The target is a DUF427 domain-containing protein.

Target sequence: MKEFEAMTDRPIKRPGPDHPITIEPNPARILVTVAGRVVADTRAALTLREASYPPVQYIPRKDVDMSLLERTDQSTYCPYKGDCAYYSLPLGGDCCVNAVWTYEAPFAPVAAIENHLAFYPDRVEVAEEKAVR

Starting nanobody, numbered sequentially: QVQLVETGGGLVQPGGSLRLSCTASGFTLDNYYTYWVRQAPGKGLEWLSGIYSKRGTKSYARSVKGRFTISRDNAKNTLYLQMNSLQPDDTAVYFCVKMTTIQPSDDSEDYWGQGTQVTVSS

Folding the sequences together gives this model.
Amino acid sequence: MKEFEAMTDRPIKRPGPDHPITIEPNPARILVTVAGRVVADTRAALTLREASYPPVQYIPRKDVDMSLLERTDQSTYCPYKGDCAYYSLPLGGDCCVNAVWTYEAPFAPVAAIENHLAFYPDRVEVAEEKAVR
Amino acid sequence: QVQLVETGGGLVQPGGSLRLSCTASGFTLDNYYTYWVRQAPGKGLEWLSGIYSKRGTKSYARSVKGRFTISRDNAKNTLYLQMNSLQPDDTAVYFCVKMTTIQPSDDSEDYWGQGTQVTVSS
Repeated sequence: MKEFEAMTDRPIKRPGPDHPITIEPNPARILVTVAGRVVADTRAALTLREASYPPVQYIPRKDVDMSLLERTDQSTYCPYKGDCAYYSLPLGGDCCVNAVWTYEAPFAPVAAIENHLAFYPDRVEVAEEKAVR
Repeated sequence: QVQLVETGGGLVQPGGSLRLSCTASGFTLDNYYTYWVRQAPGKGLEWLSGIYSKRGTKSYARSVKGRFTISRDNAKNTLYLQMNSLQPDDTAVYFCVKMTTIQPSDDSEDYWGQGTQVTVSS
């Protein structure tokens, strides 16, 4: 059955001047911890900047300890990026339900974030150590 | 009814400072991600700084880091932006924004203030 919207309410939009999206490598070390445990550690994150929104660090899946994550049945849709799937971090308890998101099949303009995960920084500790030039 | 009202804009000389305020009603600031964005004449929207609901973690755009400071006073339900070392290219309308979720799946739940003009000119 339909989840939230009629089929005609799932537009596909391309980034442009009214809704820009850029994706750039972030050479800084990104470290994600929950309850004292390291969940992700990378120097290969991508910074996605979208419209007026805060920047998001997308961490390569290979740099995430996936054994600490549990995929949930939560799903959302972005007309610019595609279907969004979610993971929980059980070590973090209730505040970390659906605290991780990913686009498993991102639309072409944002294809670079395929196989990357993003974390809610108000639910987990996300630290950025600036890279030496 | 959700409402955001910005104040504190005005004319200031280069090198000067201003403190913007955003008073919220209809919701409690510390339950939502709230942030400042600006729009310079003929330019798009530029995210500047935000403060997260749960931990109060602050973040800044590279263009303003070290010069601007975000803060909030939960007792007054007011978000602040202290702007130091202002330069002419900081001239813009400044808005505060309430965001329902940090990962946007659509934009229908963001609420915007009316904006306050900041002009940096000799």

All structures and effects on binding here were computed, and none has been tested experimentally.

## Design 1: M99I

The binder's M99, in CDR3, lay against target Y53 and P54. With isoleucine there, predicted affinity increased greatly, giving a new running best. I99 touched only Y53, but binder Y52, T101 and I102 gained contacts with target P54, Y120 and W101, respectively. The shorter, branched side chain probably let its neighbors settle closer.

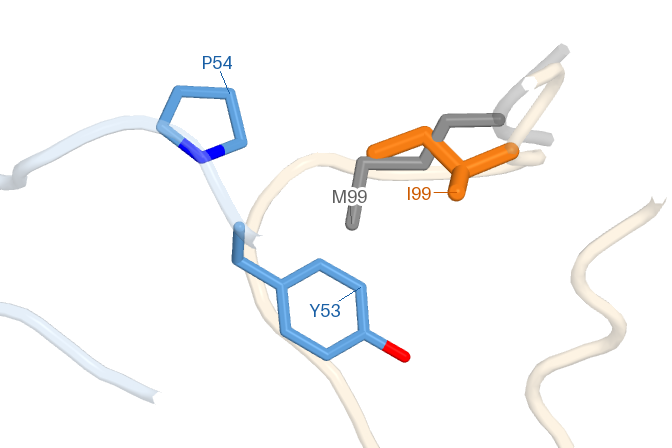
M99I beside target Y53 and P54, with the old side chain gray, the new one orange and target residues blue. These views use one predicted model apiece and draw its polar contacts as dashes; some don't hold up in repeat predictions, and the text doesn't count them.

## Design 2: S105D/D106E

In CDR3, S105 grazed target T76, Y77 and C78, while D106 met Y77 through packing and a backbone hydrogen bond. The pair outperformed the running best in silico and was kept. D105 rested on T76, and E106 held the backbone bond while reaching target P79. Either larger side chain could have supplied the gain.

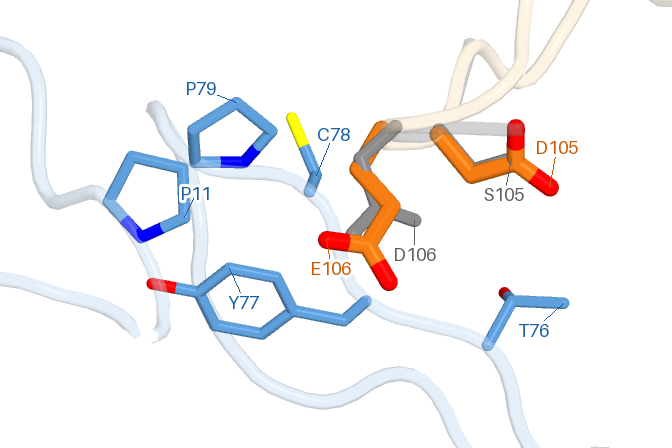
S105D/D106E near target T76, Y77, C78 and P79.

## Design 3: Y35V/R55S/Q103L

Y35 in CDR1 hydrogen-bonded to target S52, R55 in CDR2 brushed target D122, and Q103 in CDR3 bonded to target Y86 and Y103. The predicted effect was strongly negative. The complex could not be modeled reliably, so lost hydrogen bonds are only a plausible cause.

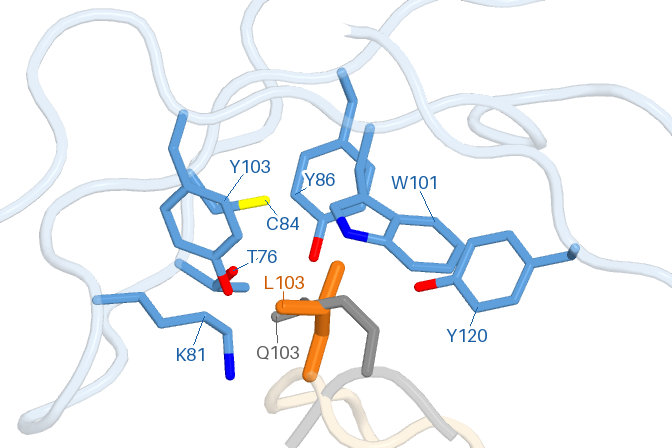
Q103L among target Y86, W101, Y103 and Y120.

## Design 4: Y35K/P104I/D105L

Binder Y35 sat against target S52 and P54, while CDR3's P104 and D105 touched target Y53 and T76. This design underperformed badly in silico, with no dependable binding geometry. Burying a lysine or losing proline's rigidity might have been responsible.

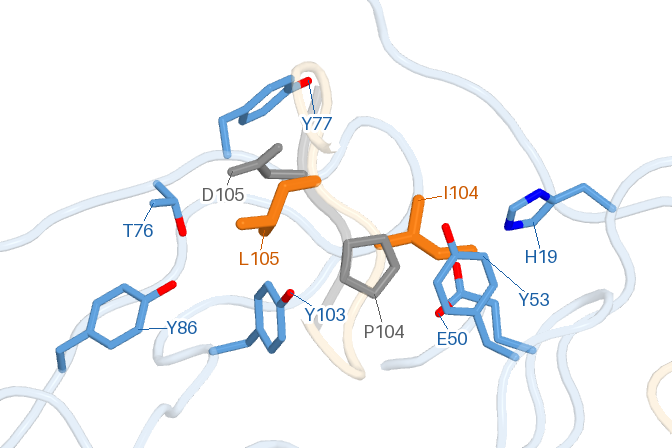
P104I and D105L near target E50, Y53 and T76.

## Design 5: Y35F/I99M/Q103S

These swaps removed the binder's Y35 hydroxyl beside target S52, restored methionine beside target Y53, and shortened the glutamine bonded to target Y86 and Y103. Predicted affinity decreased sharply, and the binder's placement was uncertain. Undoing M99I probably contributed, so the hydroxyl alone cannot be blamed.

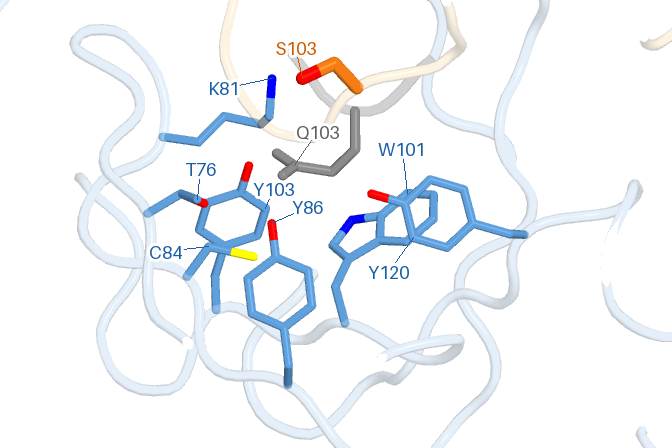
Q103S among target Y86, W101 and Y103.

## Design 6: D105F

CDR3's D105 leaned on target T76. Phenylalanine was predicted to be harmless but no improvement, and aspartate stayed. F105 kept that contact, and binder D110 gained a hydrogen bond to target Y53. The charge at 105 appeared dispensable.

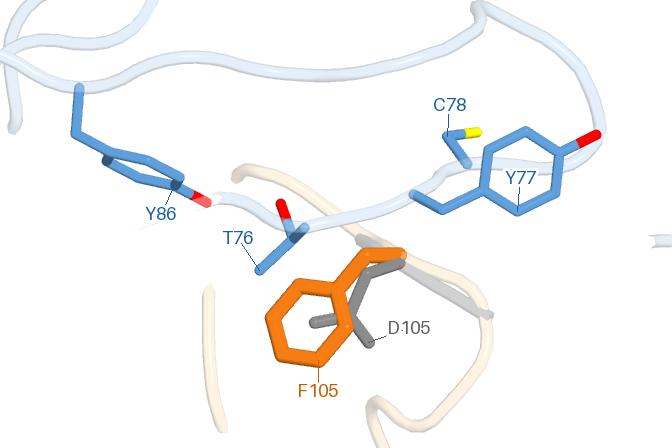
D105F beside target T76, Y77 and C78.

## Design 7: I102V

I102 in CDR3 nestled among target P54, W101, Y120 and P121. Valine underperformed in silico. It still touched both aromatic rings but neither proline, suggesting that isoleucine's extra carbon helped fill this hydrophobic patch.

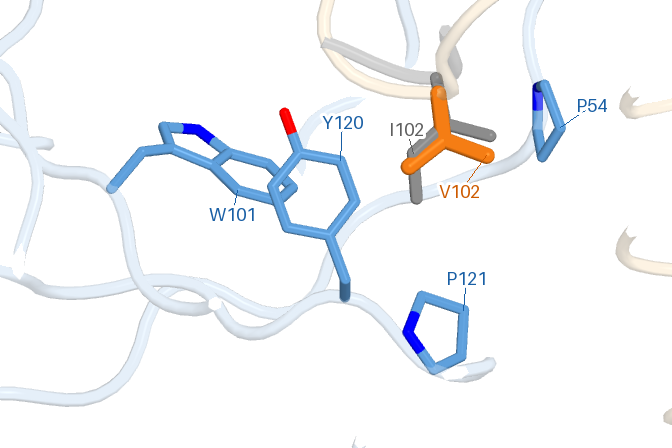
I102V among target P54, W101, Y120 and P121.

## Design 8: Q103H/D110W

In CDR3, Q103 lay on target W101 and bonded to Y86 and Y103, while D110 skimmed target S52 and Y53. The pair was predicted to be very harmful. H103 kept the Y86 bond but not the Y103 bond, and W110 pressed against S52 and Y53. The binder shifted, and its Y35 lost packing and a hydrogen bond with target S52. Either new ring might have displaced it.

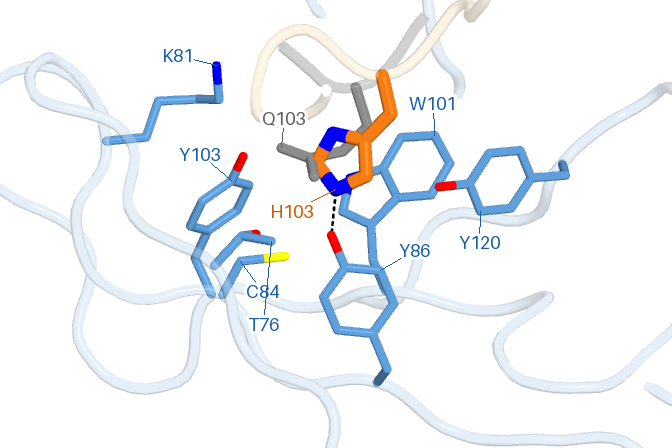
Q103H among target Y86, W101, Y103 and Y120.

## Design 9: Y33H

CDR1's Y33 hydrogen-bonded to target D122. With histidine, predicted affinity decreased. H33 still touched D122 but made no bond, probably because it lacked the reach of tyrosine's hydroxyl.

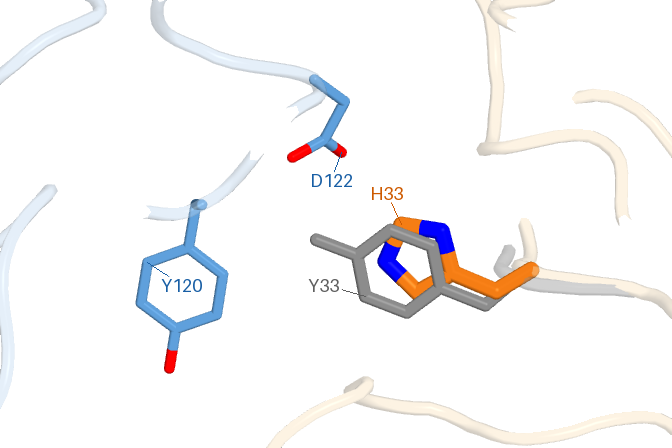
Y33H near target Y120 and D122.

## Design 10: S108F

S108 in CDR3 scarcely reached target Y53. The predicted effect of phenylalanine was positive, and this became the running best. F108 lay against Y53, and that aromatic packing apparently outweighed lost contacts between binder Y52 and target D122, and between binder I99 and target Y53.

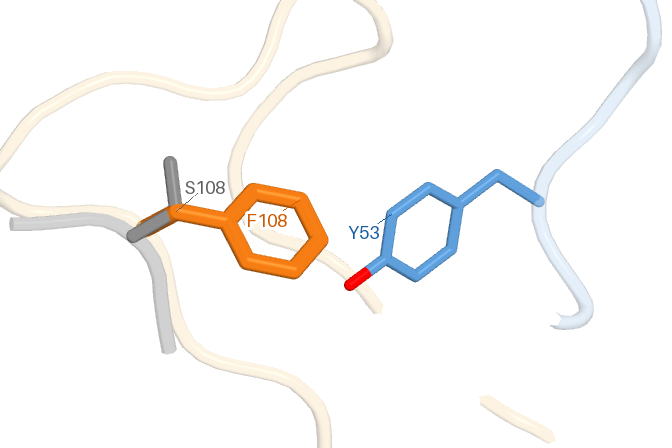
S108F beside target Y53.

## Design 11: Q103H

Binder Q103 now touched target W101, Y103 and Y120, hydrogen-bonding to Y103. Histidine alone greatly underperformed in silico. It bonded to target Y86 instead. Although binder D105 gained contacts, binder Y35 and R62 lost hydrogen bonds to target S52 and N26. Accommodating the rigid ring seemed to disturb distant parts of the interface.

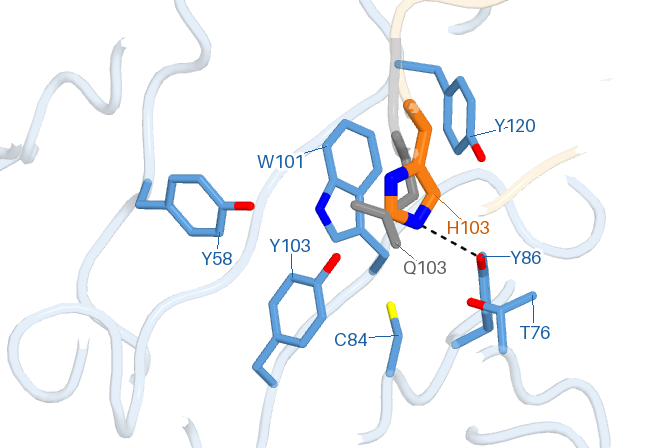
Q103H near target C84, Y86, W101 and Y103.

## Design 12: Q103H/D110E

The same swap of the glutamine bonded to target Y103 came with a longer acid at binder position 110, where aspartate had grazed target Y53. Predicted affinity decreased steeply. H103 again bonded to target Y86, E110 made little contact, and binder Y35 lost its hold on target S52 entirely, a likely source of the penalty.

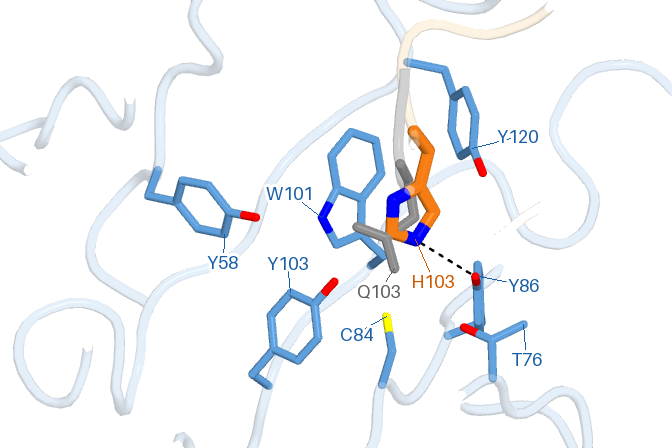
Q103H beside target Y86, W101 and Y120.

## Design 13: Y52L

CDR2's Y52 rested on target P54 and P121. Leucine was predicted to be very harmful. It touched both prolines, although binder R55 lost its bond to the backbone of target D122. Aromatic rings stack well on proline, which may matter, but the contacts alone hardly explain so large a drop.

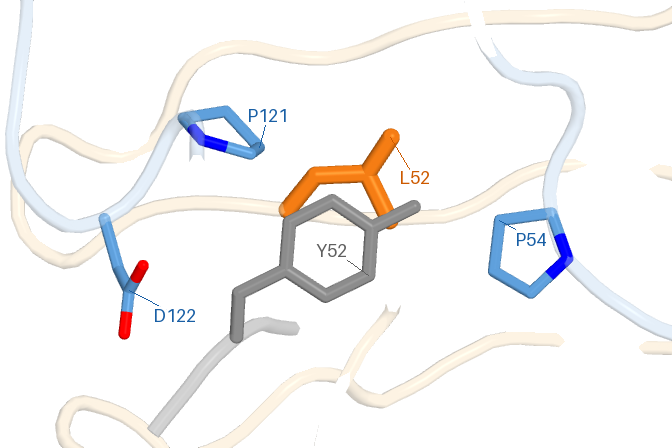
Y52L beside target P54, P121 and D122.

## Design 14: Y52L/T101D/Q103H

Binder Y52 touched target P54 and P121, CDR3's T101 brushed target Y120, and binder Q103 bonded to target Y103. The predicted effect was negative, though less so than for Y52L or Q103H alone. L52 kept only P121. D101 hydrogen-bonded to Y120, and H103 to target Y86, Y103 and Y120. This network may have partly offset the leucine's cost.

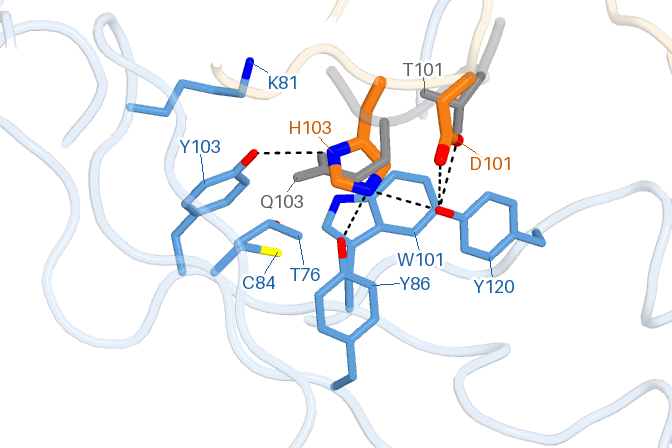
T101D and Q103H among target Y86, W101, Y103 and Y120.

## Design 15: R55N

R55 in CDR2 lay against target D122 and bonded to its backbone. Asparagine underperformed in silico. It preserved both contacts, but binder Y33 moved from target D122 to P54, losing its hydrogen bond, while binder Y52 traded P54 for D122. The cost was probably indirect, involving the same bond lost with Y33H.

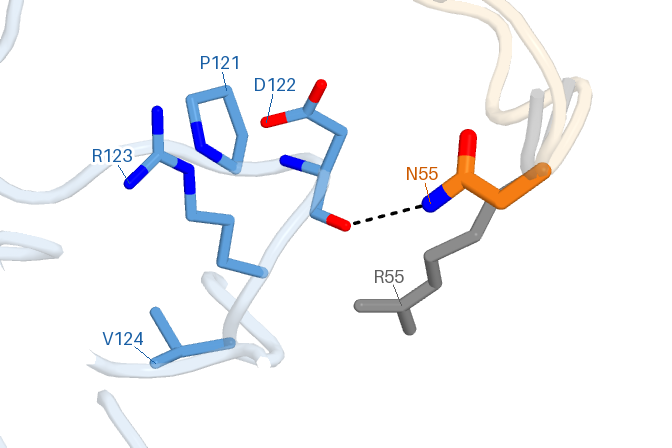
R55N near target P121, D122 and R123.

## Design 16: T101D/Q103H/D110E

Within CDR3, T101 and D110 only skirted target Y120 and Y53, and Q103 bonded to target Y103. Predicted affinity increased, and all three swaps were kept. D101 hydrogen-bonded to target Y120, H103 to target Y86, Y103 and Y120, and E110 to target Y53. Binder Y35 kept its hold on target S52. Only T101D separated this from design 12, so aspartate made the difference in that background, perhaps by orienting Y120 and the histidine to fit together.

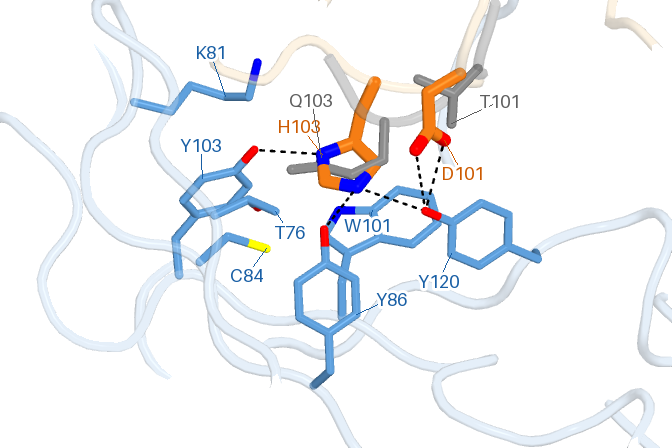
T101D and Q103H near target C84, Y86, Y103 and Y120.

## What the predictions favor

Design 16 was the overall best and far outperformed the start in silico, carrying M99I/T101D/Q103H/S105D/D106E/S108F/D110E.

Final sequence: QVQLVETGGGLVQPGGSLRLSCTASGFTLDNYYTYWVRQAPGKGLEWLSGIYSKRGTKSYARSVKGRFTISRDNAKNTLYLQMNSLQPDDTAVYFCVKITDIHPDEDFEEYWGQGTQVTVSS

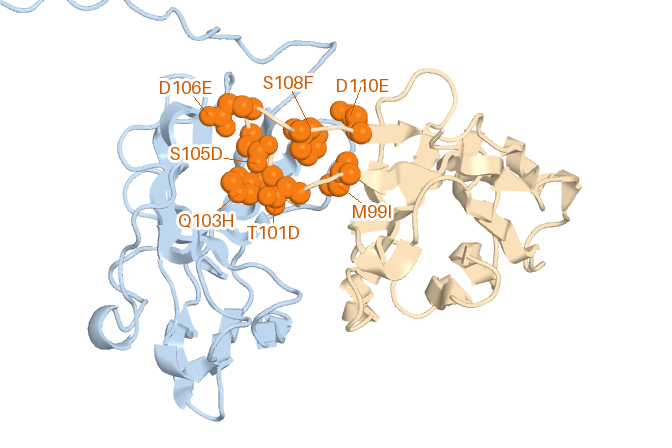
The final complex, with the target pale blue, the binder pale orange and side chains that differ from the start as orange spheres.

The predictions favor a CDR3 that packs against the target's aromatic residues and hydrogen-bonds to its tyrosines. On the binder, that means isoleucine at 99 and 102, phenylalanine at 108, and histidine at 103 only when aspartate occupies 101. Glutamates at 106 and 110 belonged to improved designs, though neither was tested alone, and 105 accepted either an acid or an aromatic ring.

Outside CDR3, the models favor keeping binder Y33 and R55 at target D122, binder Y52 against target P54 and P121, and binder Y35 bonded to target S52, although Y35 was never swapped alone. The binder's framework residues V37, L45, W47 and W112 supplied hydrophobic cover for target residues 52 to 55 and were not varied. The changes to avoid are smaller side chains at binder positions 33, 52, 55 and 102, and swaps that gain local contacts while pulling Y35 away from target S52.